# Fitting a helical minibinder to a pentapeptide repeat surface

How can a helix grip a surface made mostly of loops? This site, on a pentapeptide repeat-containing protein from Nitrospinota, mixes acidic and basic side chains with aromatic rings and small residues that leave the backbone accessible. Any polar group that a binder covers gives up contact with water, a cost the new interface has to repay.

Target sequence: MSSEKSRAENSKKALQKADFTGADLKEADLSSGVLIEACLKNADLTEADLSEADISSANFEGARLHRTLLYRSRGLNTNFSRAILTQANLVEANLVSANFGHANLSESDMEGVDLKNAQLKNANLIDTNMTGAYLSNADLSGADFTNSDLIAADLSDSDLTGANFENAYLNHADLSGANLQKARNLTPDQIETTFINRETLFPDTILIVWISDTEYEFGSR

The binder has 84 residues and faces the target mainly with helices 1 and 3.

Starting binder sequence: SEPTVQRRVLRLFVAIIAIYDNDNITDEDLAELEALEEAFEELVEEALTDESGVSAEDKEFIEGYAKVYEKAKAWFQKKRARQQ

Computed backbone of the complex, before any changes:
Amino acid sequence: MSSEKSRAENSKKALQKADFTGADLKEADLSSGVLIEACLKNADLTEADLSEADISSANFEGARLHRTLLYRSRGLNTNFSRAILTQANLVEANLVSANFGHANLSESDMEGVDLKNAQLKNANLIDTNMTGAYLSNADLSGADFTNSDLIAADLSDSDLTGANFENAYLNHADLSGANLQKARNLTPDQIETTFINRETLFPDTILIVWISDTEYEFGSR
Amino acid sequence: SEPTVQRRVLRLFVAIIAIYDNDNITDEDLAELEALEEAFEELVEEALTDESGVSAEDKEFIEGYAKVYEKAKAWFQKKRARQQ
């Protein structure tokens, strides 16, 4: 148990702007903590509890958040770029405008997470639960959704350019206005129950033939 | 611990979707669906009132689920019409 861990836990309601760069915070109880604008760059938060914490504008760049609890945390504008969040619990977290560029979120539970306007470029989302996630206007370009569950996710107006949908579940997802150009492994079967409009852009492998403003068919190819 | 209103809304929606996506819907499934749809619609309406105590943030989530629900319901009704 590190001395930084003890200090963080003892002061968890007053960690605004705290500097924990590179700190060993494994298994720390920071639940309901106030970490607004804190620096946790390259910190090890493996199995830490940040449930219901306010991490708005905090910097977790390159941090290890393996199996970390972030349930219902508040993380407006939080930086998770290149962080490792494998098997993390992000259920119902508010991560509006957060940066997950190049982050590894594989096997995480992200049910009902708010990621509106978030940056997830090239994020690893393999084997994630994103049921009911809010991803409108997110940058998901190059993200890997292999085996992910996106049932009822709001992907409206998102950038999904080059994203990988191998074995992804998109049932009833909202793809209105989404850019799916160059999306990989996306099939007509995955699109059938989604919501699209004339502004939704598809890869060359999927041809949409509009019958009316609200009805379409898949073209031959 | 008691689930949030947002999570209750999502759970009802997921249960409804499971029935909508069932290729072999029974009369019992349709009766369950009617009850689930009513419960979902009532919970959403209640949650969006000022008296609910639901935060503005959580109301935004709930409104999002309501929009997706209406599209899914319309899709299902169209699917049912084709099978008649």

All structures and binding outcomes here are computed by a model that rates the interface, and none is measured. Each trial makes one or two swaps in the reference, the best design so far, and is compared with it.

## 1. Tyr65Trp/Lys71Met

Tyr65Trp/Lys71Met, in helix 3, leaves predicted binding about the same. Like tyrosine, tryptophan hydrogen-bonds to the backbone of target Gly132 and rests against that residue, though it trades contact with target Tyr134 for Gly112. Methionine gives up lysine's salt bridge to target Asp174 but touches both Asp174 and Phe195. Each replacement seems to preserve much of the old fit. The starting design remains the reference.

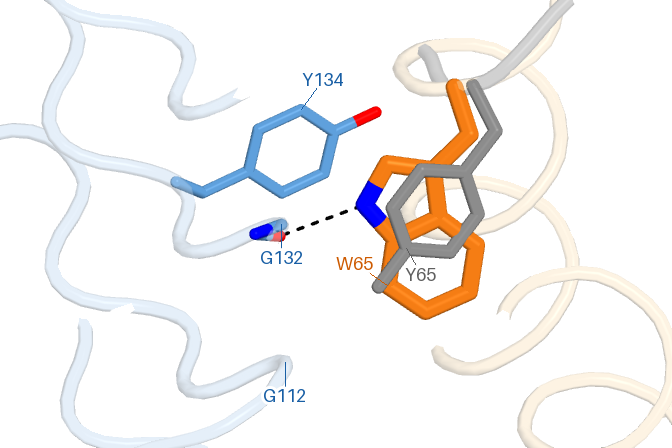
Tyr65Trp beside target Gly112, Gly132 and Tyr134, with the old side chain gray, the new one orange and target residues blue. Throughout, dashed lines are the polar contacts of just the one model drawn; the discussion ignores those that don't recur across predictions.

## 2. Glu57His

Glu57His, in helix 3, is predicted to bind far better. Glutamate forms a salt bridge with target Arg74 and a hydrogen bond with Asn94. Histidine loses the bridge, keeps the Asn94 contacts and adds a hydrogen bond to target Asp114. A likely explanation is that a hydrogen-bond donor suits this aspartate much better than another negative charge does. His57 is carried forward.

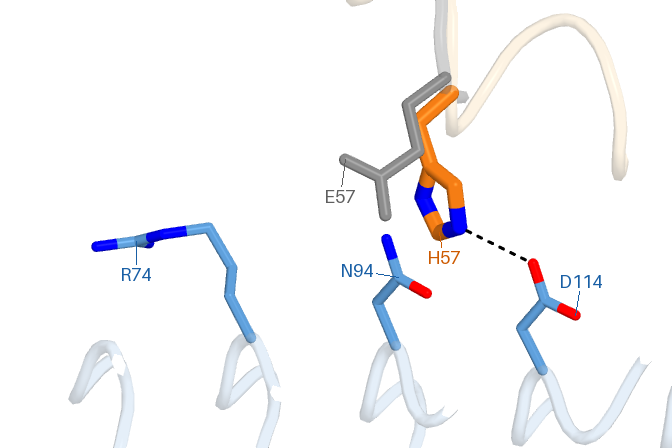
Glu57His with target Arg74, Asn94 and Asp114.

## 3. Asp21Tyr/Phe61Tyr

Asp21Tyr/Phe61Tyr underperforms by a wide margin in silico and is dropped. In the reference, Asp21 on helix 1 hydrogen-bonds to target Asn171 and His172, while Phe61 on helix 3 lies against target Gly112, Val113, Asp114 and Tyr134. The model cannot place the variant reliably, so there are no new contacts to interpret. Lost hydrogen bonds or crowding could be responsible, and neither swap can be singled out.

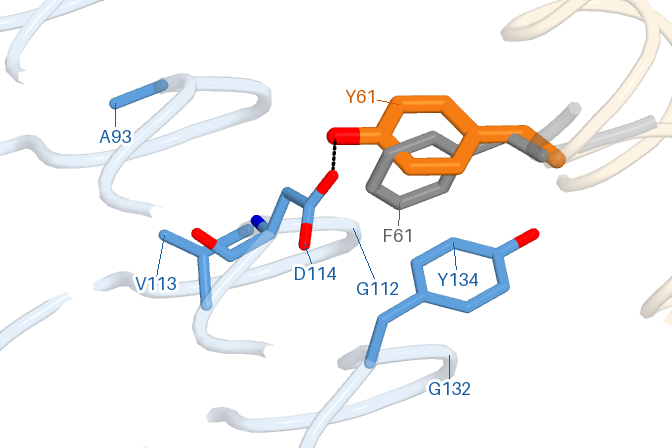
Phe61Tyr among target Ala93, Gly112, Val113, Asp114, Gly132 and Tyr134.

## 4. Ala72Ser

With Ala72Ser, the design is more likely to bind, by the model. Alanine on helix 3 simply touches target His172. Serine keeps that contact and adds a hydrogen bond, and binder Tyr20 also settles against the histidine. The hydroxyl appears to give His172 a polar partner at little cost in space. Ser72 joins the reference.

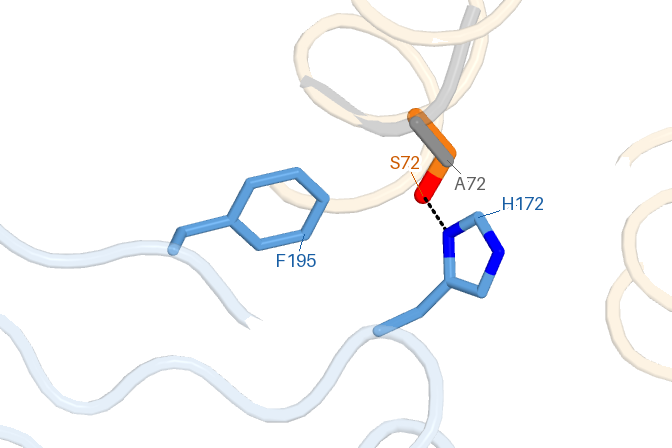
Ala72Ser next to target His172 and Phe195.

## 5. Ile17Leu

Ile17Leu makes no appreciable difference to predicted binding. Isoleucine on helix 1 touches target Ile151 and His172, whereas leucine reaches only the histidine, and binder Tyr20 loses its own contact with His172. These details of packing seem to matter little. The reference keeps isoleucine.

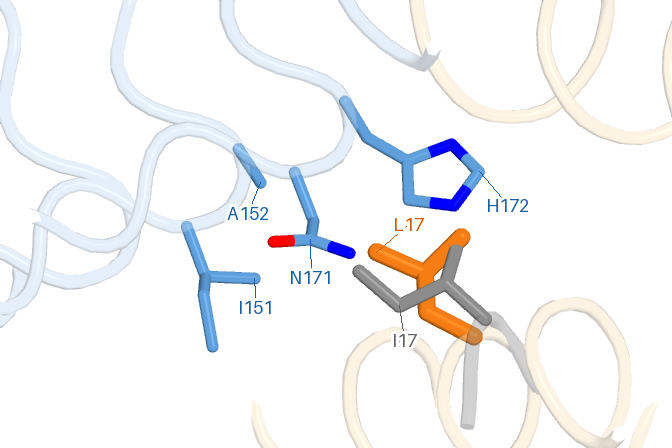
Ile17Leu with target Ile151, Ala152, Asn171 and His172.

## 6. Phe61Met/Val68Asn

The helix 3 pair Phe61Met/Val68Asn outperforms the reference in silico. Methionine retains phenylalanine's contacts with target Asp114 and Tyr134, including a hydrogen bond from the binder backbone to Tyr134, but lets go of Gly112 and Val113. Valine only grazes target His172 and Phe195, whereas asparagine hydrogen-bonds to the target backbone at Ala152 and His172. Binder His57 also gains packing against Asp114, and the backbone of binder Tyr65 bonds to Tyr134.

An amide that satisfies exposed backbone groups is a plausible source of the gain, although the swaps are not tested separately. Both are carried forward.

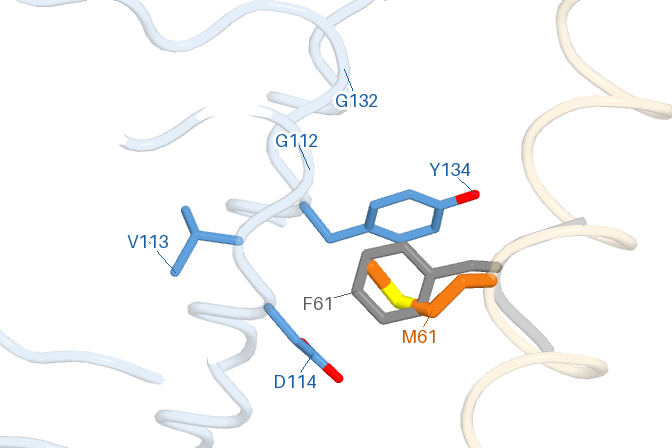
Phe61Met among target Gly112, Val113, Asp114, Gly132 and Tyr134.

## 7. Leu10Asn

Leu10Asn is predicted to bind worse. Leucine on helix 1 nestles against target Glu111, Thr131 and Gly132. Asparagine instead hydrogen-bonds to Glu111 and the Thr131 backbone, and the backbone of binder Arg7 gains a bond to target Glu92. Farther away, binder Asn68 loses its bonds to the target backbone, and binder Trp75 leaves target Phe195. The new polar contacts apparently do not repay these losses, so leucine stays.

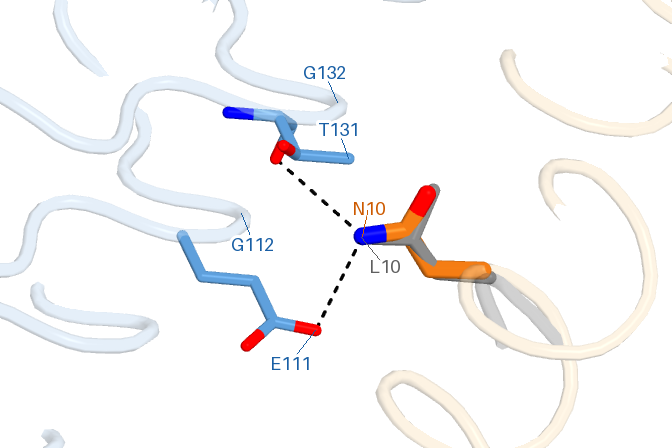
Leu10Asn beside target Glu111, Gly112, Thr131 and Gly132.

## 8. Arg7Lys

By the model, Arg7Lys is about as likely to bind as the reference. This helix 1 arginine only brushes target Val91, Glu92 and Glu111, and lysine is similarly loose beside the glutamates. With the charge conserved, there is probably little to gain or lose. The swap is not kept.

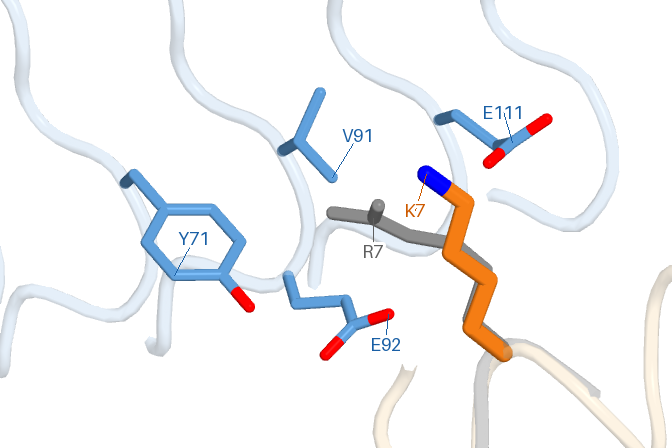
Arg7Lys near target Tyr71, Val91, Glu92 and Glu111.

## 9. Arg11Val

Arg11Val comes out about level with the reference in silico. Arginine on helix 1 forms a salt bridge with target Glu111, while the short, nonpolar valine finds no lasting partner. Ion pairs open to water often contribute little net energy, which may be the case here. Arg11 remains.

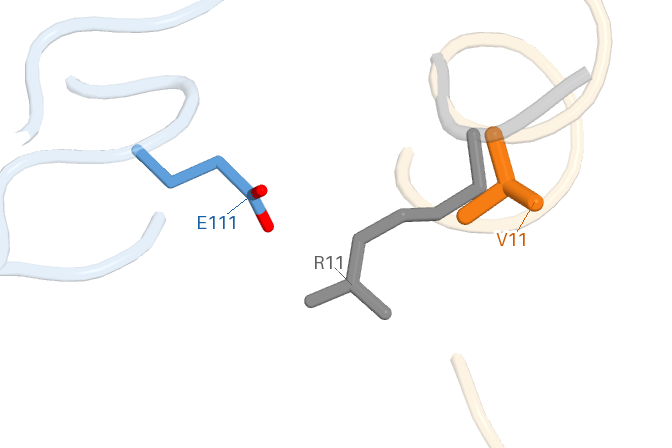
Arg11Val and target Glu111.

## 10. Leu10Arg/Ser72Val

Leu10Arg/Ser72Val makes binding less likely, by the model, and is set aside. Arginine forms salt bridges with target Glu92 and Glu111 and touches Gly112, but gives up leucine's contacts with Thr131 and Gly132. Valine touches target His172 and Phe195 without serine's hydrogen bond. Binder Gln6 and Asn68 also lose their bonds to the target backbone at Gly112 and Ala152, respectively. Either swap could be costly, and the added charge pairing does not rescue the combination.

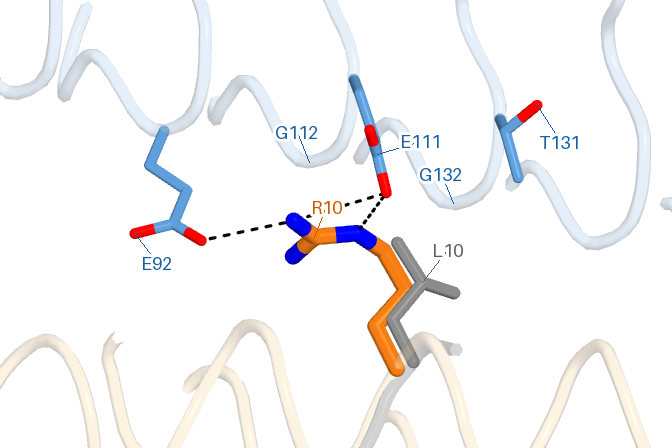
Leu10Arg with target Glu92, Glu111, Gly112, Thr131 and Gly132.

## 11. Glu60Arg

Glu60Arg reverses a charge on helix 3 with little effect on predicted binding. Glutamate's salt bridge to target Lys116 disappears, and arginine makes no persistent contact in its place. The bridge therefore looks dispensable, perhaps because water can accommodate either side chain. The reference is unchanged.

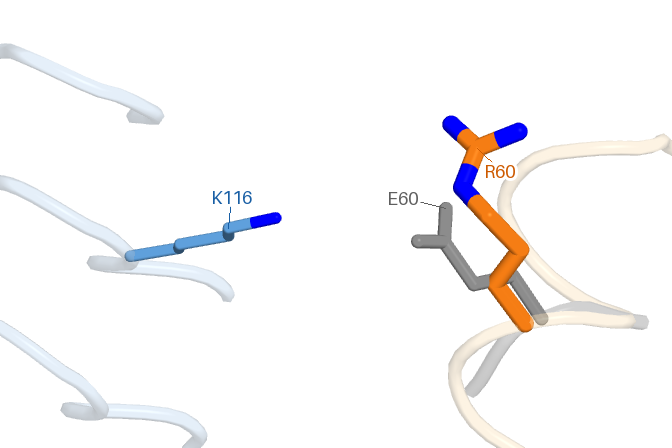
Glu60Arg and target Lys116.

## 12. Leu10Tyr

Leu10Tyr underperforms in silico. Tyrosine still touches target Glu111 and Thr131 but misses Gly132. Near the binder's N-terminus, Thr4 loses its contact with target Arg72 and its hydrogen bond to Glu92, while binder Gln6 switches its hydrogen bond from the target's Gly112 backbone to Arg72. The larger ring may fit poorly enough to shift this end of helix 1. Leucine is retained.

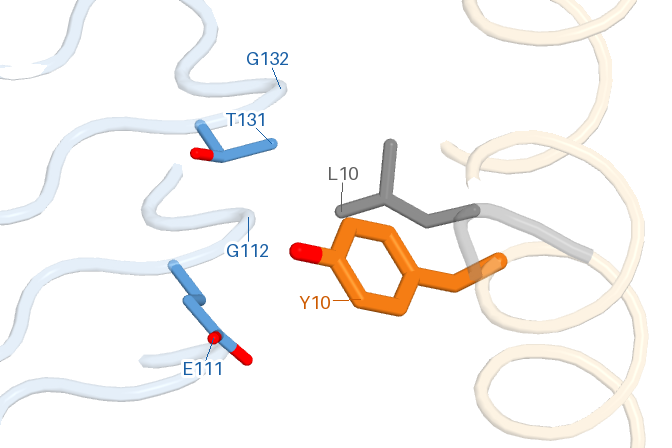
Leu10Tyr beside target Glu111, Gly112, Thr131 and Gly132.

## 13. Tyr69Phe

Tyr69Phe is predicted to bind about as well as the reference. Although this position lies on helix 3, neither ring engages the target consistently, so removing the hydroxyl presumably takes nothing from the interface. Tyr69 stays.

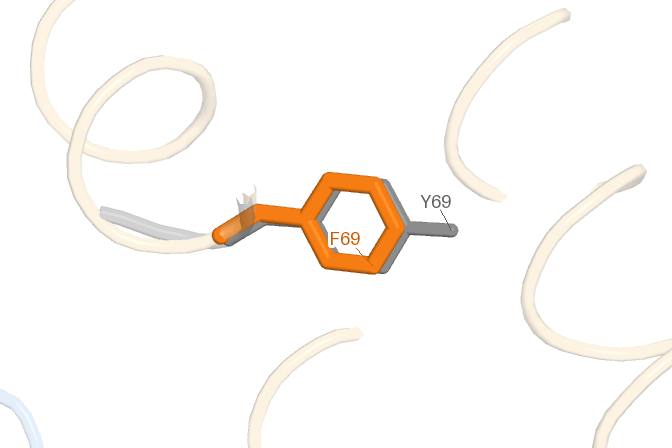
Tyr69Phe, with no target residue near enough to be drawn.

## 14. Met61Leu/Tyr65Phe

For Met61Leu/Tyr65Phe, the model predicts worse binding. Leucine reproduces methionine's contacts with target Asp114 and Tyr134. Phenylalanine still lies against target Gly132 and Tyr134, but it has no hydroxyl to bond to the Gly132 backbone, and its own backbone no longer bonds to Tyr134. The contacts point toward position 65, although a cost from leucine's branched shape cannot be excluded. Neither swap is kept.

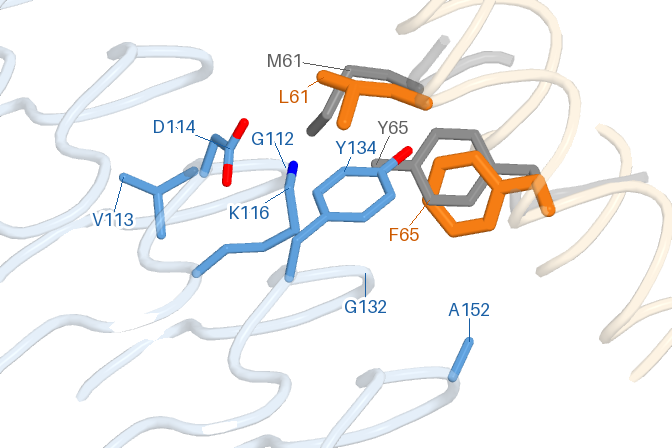
Met61Leu/Tyr65Phe among target residues including Asp114, Gly132 and Tyr134.

## 15. Asp21Glu

Asp21Glu is essentially neutral in silico. Aspartate hydrogen-bonds to target Asn171 and His172. The longer glutamate loses Asn171 but both bonds to and leans against His172, which seems a fair exchange. Asp21 remains in the reference.

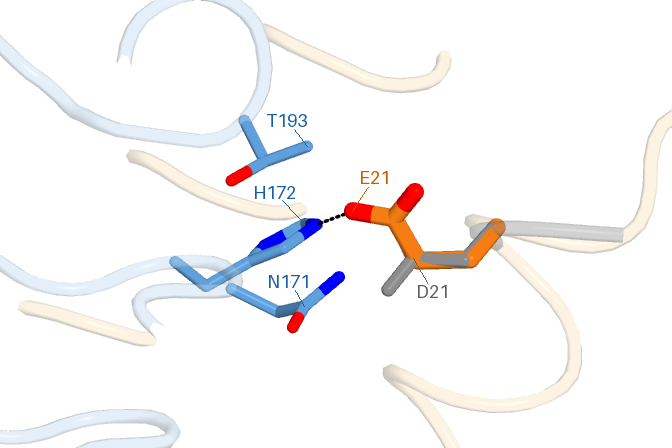
Asp21Glu with target Asn171, His172 and Thr193.

## 16. Asp58Pro/Tyr65Phe

Asp58Pro/Tyr65Phe is far less likely to bind, by the model, and is discarded. Proline removes aspartate's salt bridge to target Arg72, and phenylalanine again loses the hydrogen bonds to target Gly132 and Tyr134. Binder Gln6 also loses its bond to the target's Gly112 backbone.

Proline lacks a backbone NH and may distort this early part of helix 3. The drop is larger than in trial 14, suggesting a cost at position 58, but neither trial isolates a single swap.

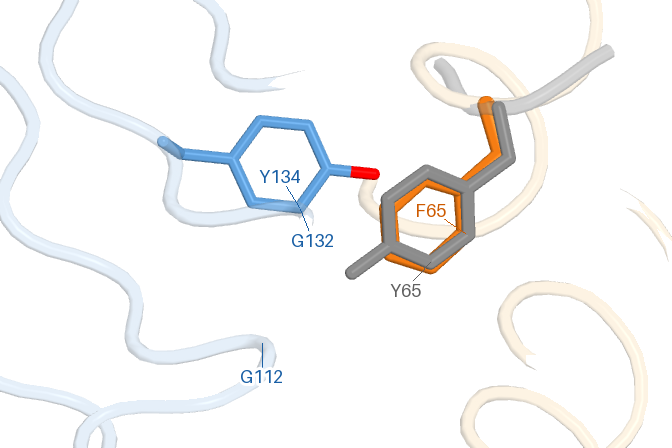
Tyr65Phe beside target Gly112, Gly132 and Tyr134.

## 17. Ser72His/Trp75Asn

Ser72His/Trp75Asn, on helix 3, is predicted to bind worse. Histidine keeps a hydrogen bond to target His172 and adds contacts with its backbone and with Phe195. Tryptophan spans target His172, Thr193 and Phe195, whereas asparagine reaches only Phe195. Binder Asp21 and Asn68 lose their respective bonds to target Asn171 and Ala152, though binder Arg82 gains a salt bridge to target Glu215. Loss of the broad indole surface, extra bulk at position 72, or both could explain the result. The reference stands.

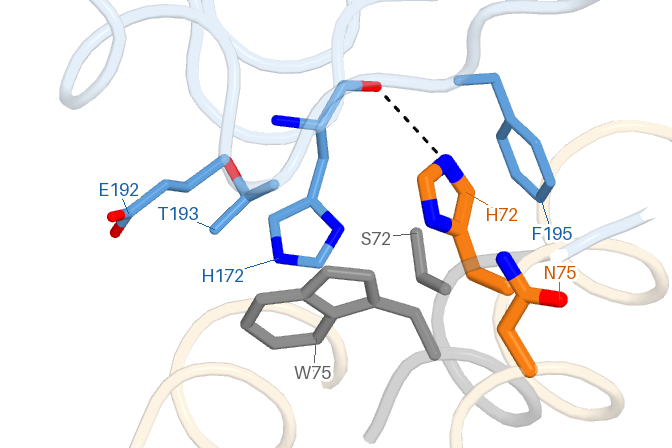
Ser72His/Trp75Asn with target His172, Glu192, Thr193 and Phe195.

## 18. Arg11His/Glu60Gln

Arg11His/Glu60Gln performs much like the reference in silico and is not adopted. Histidine replaces the salt bridge to target Glu111 with a hydrogen bond, and glutamine lets go of target Lys116. As in trials 9 and 11, neither ion pair appears necessary.

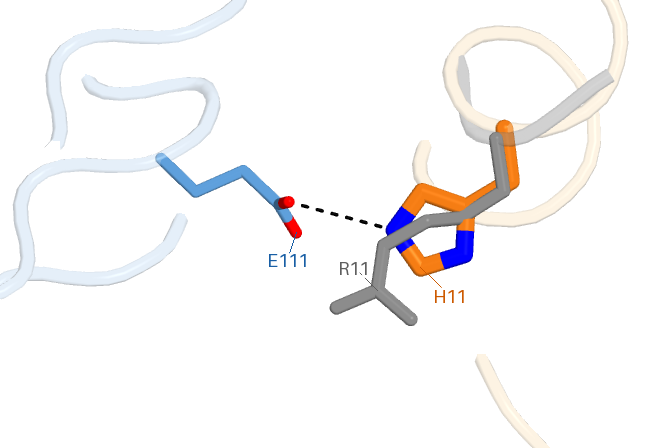
Arg11His and target Glu111.

## The best design of the series

The best design carries Glu57His/Phe61Met/Val68Asn/Ala72Ser, all on helix 3. It is predicted to bind far better than the start, and its interface is modelled with confidence.

Final binder sequence: SEPTVQRRVLRLFVAIIAIYDNDNITDEDLAELEALEEAFEELVEEALTDESGVSAHDKEMIEGYAKNYEKSKAWFQKKRARQQ

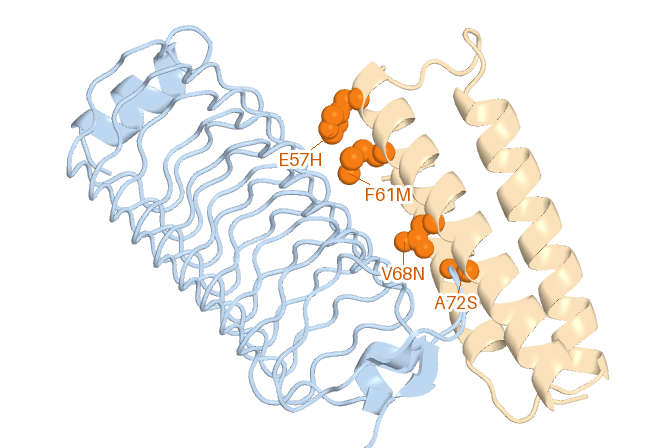
The whole final complex, with the target pale blue, the binder pale orange and side chains that differ from the start as orange spheres.

## What this target wants from a binder

Along helix 3, the predictions favor well-placed hydrogen bonds supported by packing. The clearest cases are histidine at binder position 57, facing target Asp114, and a small serine at 72, facing target His172. Binder Met61 and Asn68 are favored as a pair, the first lying against target Asp114 and Tyr134 and the second bonding to the target backbone.

Paired swaps suggest, less firmly, that position 65 needs an aromatic donor such as tyrosine or tryptophan for the backbone of target Gly132. They likewise support aspartate at 58 opposite target Arg72, and a broad ring at 75 over target His172, Thr193 and Phe195.

On helix 1, the model prefers a medium-sized aliphatic side chain, leucine, at position 10, and accepts either acid at 21. Binder positions 7, 11, 17, 60, 69 and 71 tolerate the swaps tried, even where a salt bridge is lost.

The predictions argue against polar or bulky replacements for binder Leu10 and against tyrosines at 21 and 61 together. They also disfavor the combinations that remove the donor at 65, put proline at 58, enlarge 72 or shrink 75. An added hydrogen bond or salt bridge is not enough by itself to improve predicted binding, and must be weighed against the contacts it displaces.